Side-chain recognition between a minibinder and a DUF4258 protein

The target is a small DUF4258 domain-containing protein. Its binding site is built from β-strands and the neighbouring helices and loops, and presents a mixture of aliphatic, aromatic and charged side chains.

Target sequence: MIENEKEIIFHPYALYKMNKRNISKQEVIKTLKEPHSGMDGQYGRRISQRVYGHHVLRVIFEEYEDHILVITAYPAKAERYLGRM

Starting binder, 71 residues: NIAIDLQKIHFELIKIYLKQRDVKKANENLDQLIKLYKLAMKTGADPEKALSYYVMGIATIDDGINDILDQ

All structures and outcomes here come from a structure prediction model rather than from measurement, and real binding may differ.

The starting binder meets the site mainly with its third helix, which lies against target His11, Tyr13, Leu69, Ile71 and Tyr74 and reaches the target's charged Arg21, Glu62 and Arg80. The second helix touches target Tyr43. Each design makes one change to the reference, the highest-ranked sequence up to that point, which at first is the starting binder.

1. N66V ranks lower than the reference. Binder Asn66, in the third helix, rests against target Tyr74. With valine the model cannot place the binder reliably, so there are no new contacts to compare. Valine lacks the hydrogen-bonding amide and branches close to the backbone, and either may count against it.

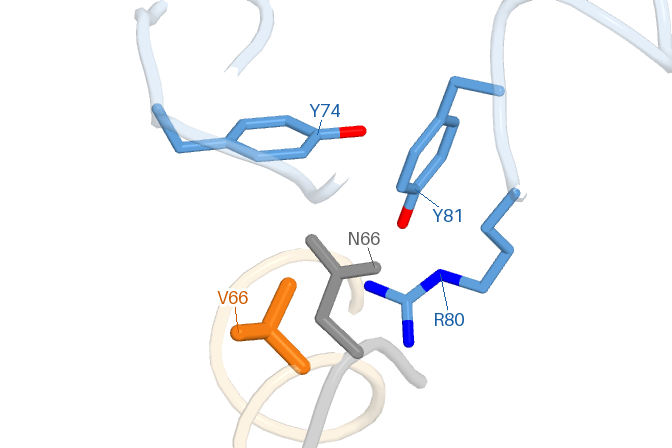
N66V with target Tyr74, Arg80 and Tyr81, showing the old side chain in gray, the new one in orange and target residues in blue. Here and below, any dashes link polar atoms that lie close in one sampled model; only those that persist from model to model count as bonds in the text.

2. L69K also ranks lower. Binder Leu69, near the end of the third helix, only grazes target Arg80, and the lysine design has no dependable bound arrangement. A positive charge beside arginine may be unfavorable.

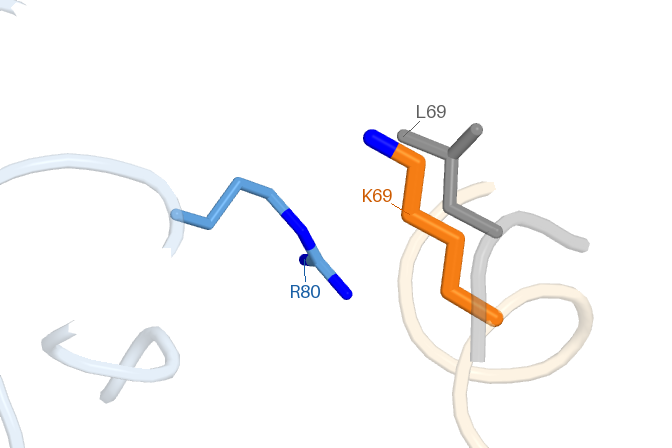
L69K near target Arg80, with the variant laid onto the reference pose.

3. With V55L, the design ranks lower. Binder Val55, in the third helix, nestles among target His11, Tyr13 and Ile71. The placement of the leucine design is uncertain, but a longer side chain may fit poorly in a space that valine already fills.

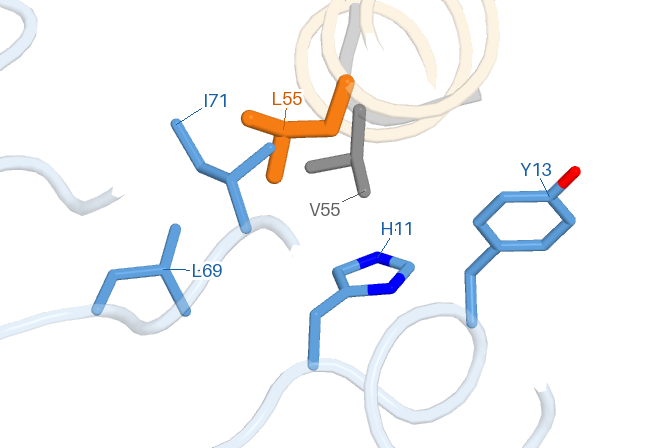
V55L superimposed on the reference pose, with target His11, Tyr13, Leu69 and Ile71.

4. L69Y ranks lower. The light touch of binder Leu69 on target Arg80 again gives way to an unreliable complex. Tyrosine is uncharged, so repulsion cannot account for both results at this position. A preference for an aliphatic side chain would, although no contact demonstrates it.

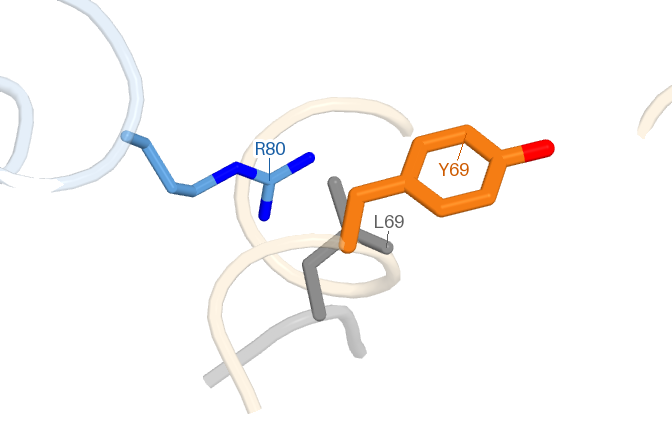
L69Y beside target Arg80.

5. Y54K ranks higher and becomes the reference. In the third helix, binder Tyr54 lies against target Glu62 and forms a hydrogen bond with it, whereas lysine makes a salt bridge. Binder Asp62 also gains contact with target Ile60. A full positive charge probably complements this strand's carboxylate better than a neutral hydroxyl does.

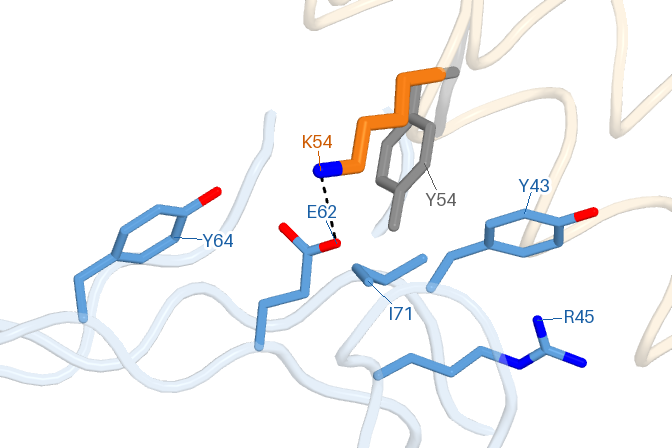
Y54K with target Tyr43, Arg45, Glu62, Tyr64 and Ile71.

6. D63E ranks far higher and is carried forward with Y54K. Binder Asp63, in the third helix, forms a salt bridge with target Arg21. Glutamate keeps that bridge, adds a hydrogen bond to target Thr72 and packs against target Tyr74. Since the charge is the same, the gain likely comes from reach, with one extra methylene letting the side chain engage three residues.

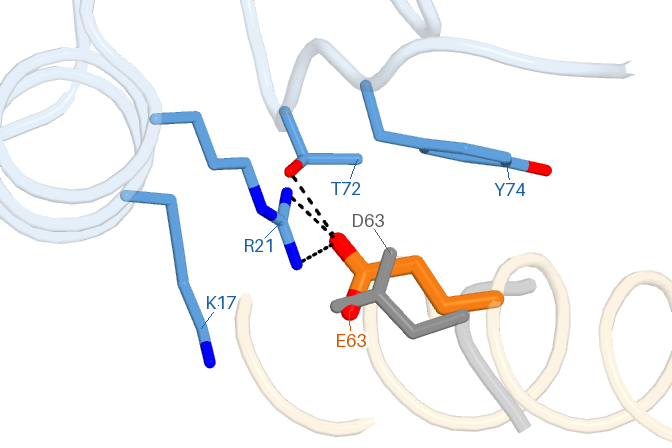
D63E with target Lys17, Arg21, Thr72 and Tyr74.

7. The I61V design ranks higher, and this change joins the reference. Neither isoleucine nor valine at this third-helix position keeps a steady contact with the target, so the contacts leave the improvement unexplained.

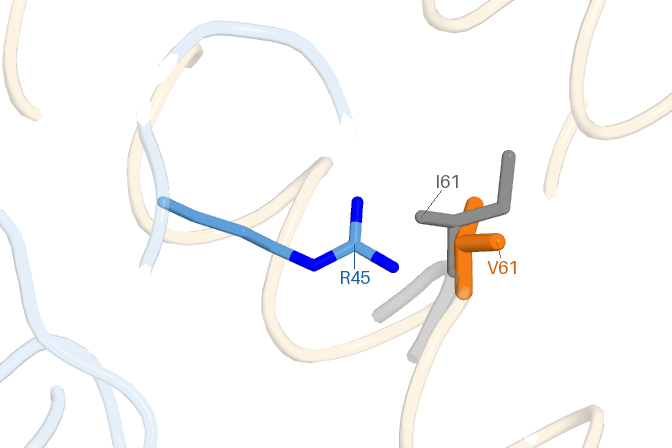
I61V with target Arg45.

8. L51Y ranks far lower. Binder Leu51, in the third helix, packs against target His11 and Leu69. Tyrosine keeps both contacts and adds a hydrogen bond to target Glu62, while binder Asp70 gains a backbone hydrogen bond with target Lys77. However, binder Asp31 and Ile58 lose their packing with target Tyr43 and Ile71 respectively, and binder Ser52 loses its hydrogen bond to target His11. Accommodating the bulky ring seems to cost more than the new bonds return.

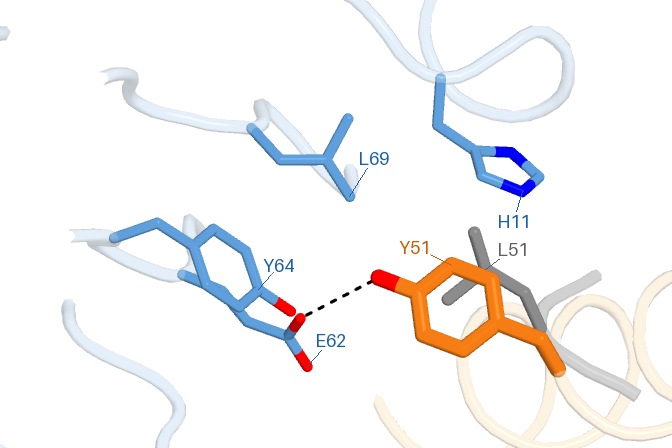
L51Y with target His11, Glu62, Tyr64 and Leu69.

9. V55T ranks far lower. Threonine retains valine's contacts with target His11 and Ile71 but loses target Tyr13, and binder Leu51 and Ser52 both disengage from target His11. The two side chains have nearly the same shape, which suggests that a hydroxyl is a poor substitute for a methyl group in this largely nonpolar setting.

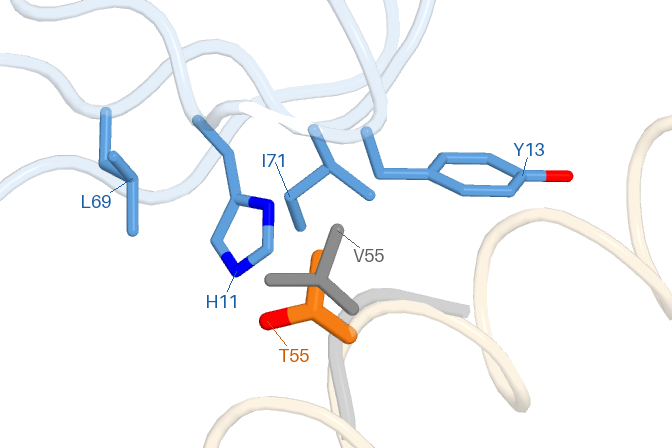
V55T among target His11, Tyr13, Leu69 and Ile71.

10. V55A likewise ranks far lower. Alanine still touches target His11 and Ile71 but no longer reaches target Tyr13. Together with leucine and threonine, it implies that binder position 55 needs both nonpolar character and a size close to that of valine.

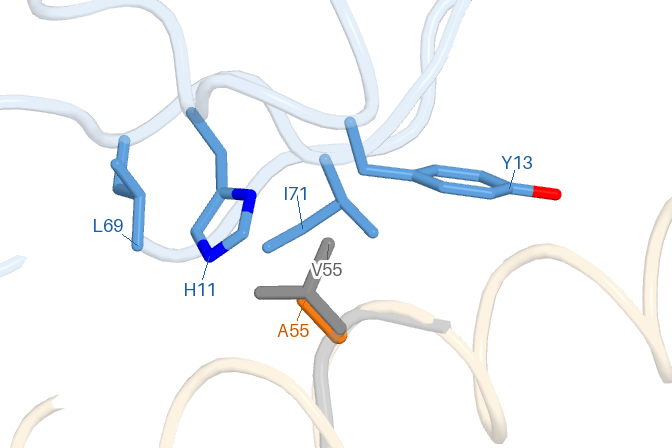
V55A among target His11, Tyr13, Leu69 and Ile71.

11. D31N leaves the rank about the same, and the reference keeps aspartate. At this second-helix position, both side chains lie against target Tyr43 and form a hydrogen bond with it. The negative charge appears dispensable, as is reasonable with a neutral partner.

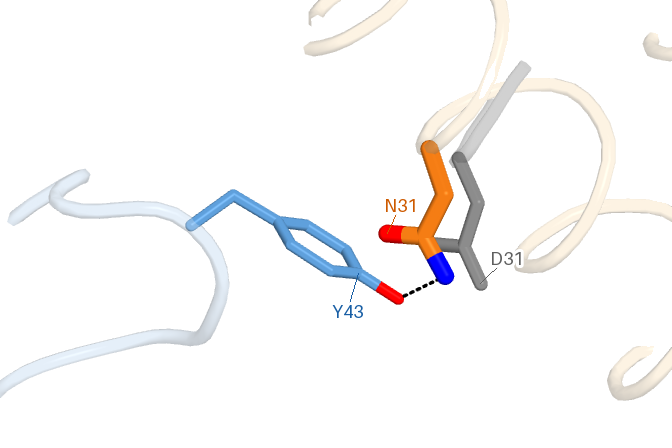
D31N beside target Tyr43.

12. E63D, a return to the starting residue, ranks far lower. The salt bridge to target Arg21 survives, but the hydrogen bond to target Thr72 and the packing against target Tyr74 disappear, and the binder shifts on the site. This supports the inference that length matters here even when the charge is matched.

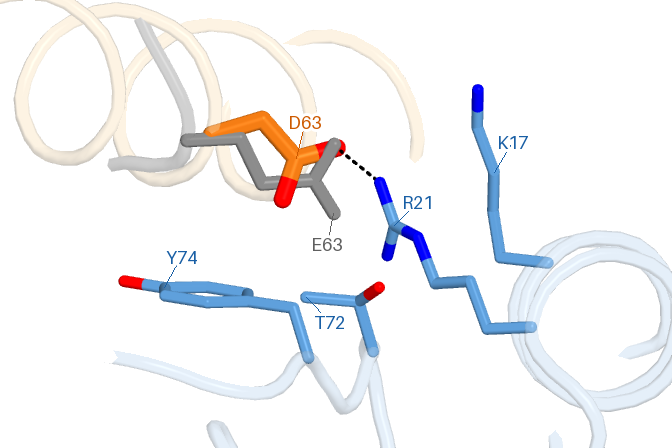
E63D with target Lys17, Arg21, Thr72 and Tyr74.

13. Restoring tyrosine with K54Y gives a design that ranks lower. The salt bridge to target Glu62 reverts to a hydrogen bond and packing, and binder Ser52 loses its bond to target His11. The preference for lysine thus persists with Glu63 and Val61 in the binder.

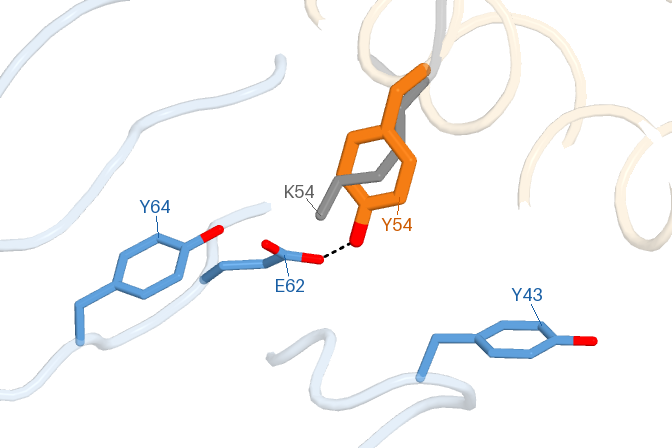
K54Y with target Tyr43, Glu62 and Tyr64.

14. S52T ranks about level with the reference and is not carried forward. Binder Ser52, in the third helix, forms a hydrogen bond with target His11. Threonine preserves it and adds packing against the same residue, to no evident benefit. The shared hydroxyl is probably the useful feature.

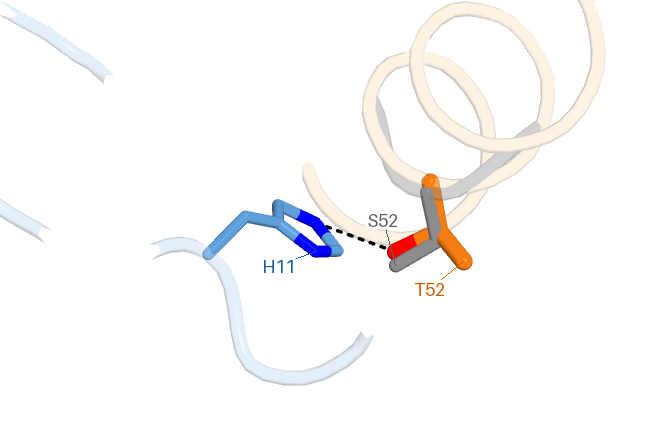
S52T beside target His11.

15. D62I ranks far lower. In the reference, Asp62 of the binder's third helix forms salt bridges with target Arg58 and Arg80 and packs against target Ile60 and Tyr74. It also makes a hydrogen bond to that tyrosine, and backbone hydrogen bonds with target Tyr74 and Arg80. Isoleucine keeps only the contact with target Ile60, and binder Asp70 loses its packing against target Lys77. A hydrocarbon apparently cannot replace a carboxylate at the centre of this polar network.

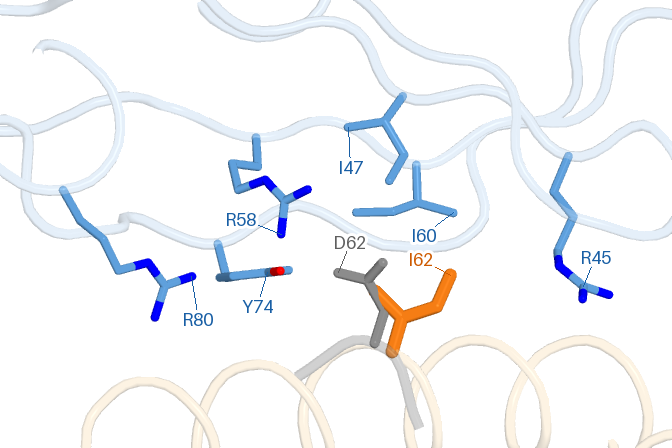
D62I with target Arg45, Ile47, Arg58, Ile60, Tyr74 and Arg80.

16. With I34M, the design ranks lower. Both residues pack against target Tyr43 from the second helix, so the contacts do not explain the difference. The more flexible methionine may be costlier to hold in place.

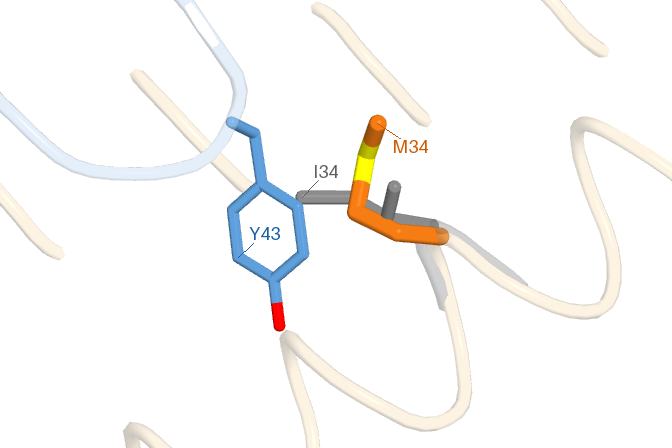
I34M beside target Tyr43.

17. E12D ranks about the same, and the reference stands. Binder position 12 lies in the first helix, where neither acid has a lasting contact with the target. Shortening glutamate presumably matters little here because, unlike binder Glu63, it has no target partner to reach.

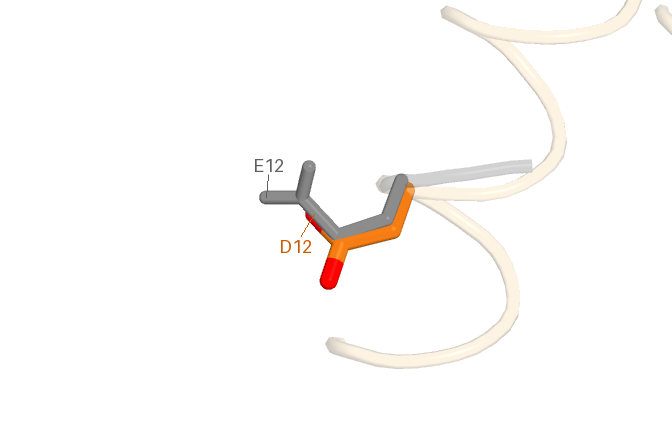
E12D, with no target residue close enough to be drawn.

The best design overall is design 7, which carries Y54K/I61V/D63E. It ranks far higher than the starting binder, and its interface is predicted with confidence.

Final sequence: NIAIDLQKIHFELIKIYLKQRDVKKANENLDQLIKLYKLAMKTGADPEKALSYKVMGIATVDEGINDILDQ

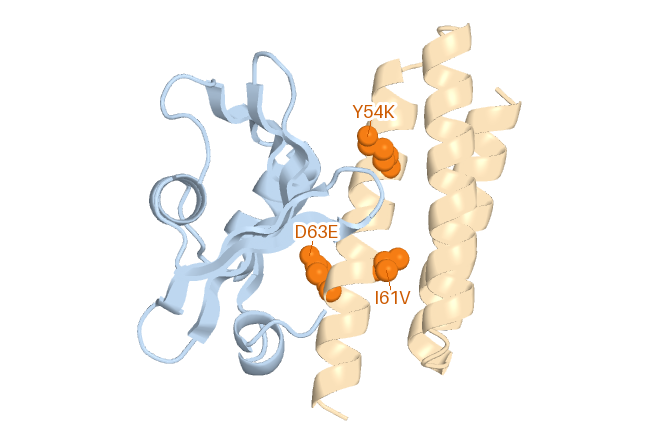
The final complex, with the target in pale blue, the binder in pale orange and the Y54K/I61V/D63E side chains as orange spheres.

Against this target, the predictions favor a helix that combines closely fitted nonpolar packing with well-placed charges. On the binder, that means a carboxylate at position 62 for target Arg58 and Arg80, a glutamate at 63 long enough to engage target Arg21, Thr72 and Tyr74 together, and a lysine at 54 opposite target Glu62. The patch formed by target His11, Tyr13, Leu69 and Ile71 is best served by binder Val55 and Leu51.

In supporting roles, the predictions favor binder Ile34 against target Tyr43, binder Asn66 and Leu69 near target Arg80, and valine over isoleucine at binder position 61. Binder positions 31 and 52 tolerate similar residues that keep their hydrogen bonds. The binder changes to avoid, if predicted binding is to be preserved, are above all a shorter acid at 63, a hydrophobic residue at 62, a bulky ring at 51, and a departure from valine's size or nonpolar character at 55.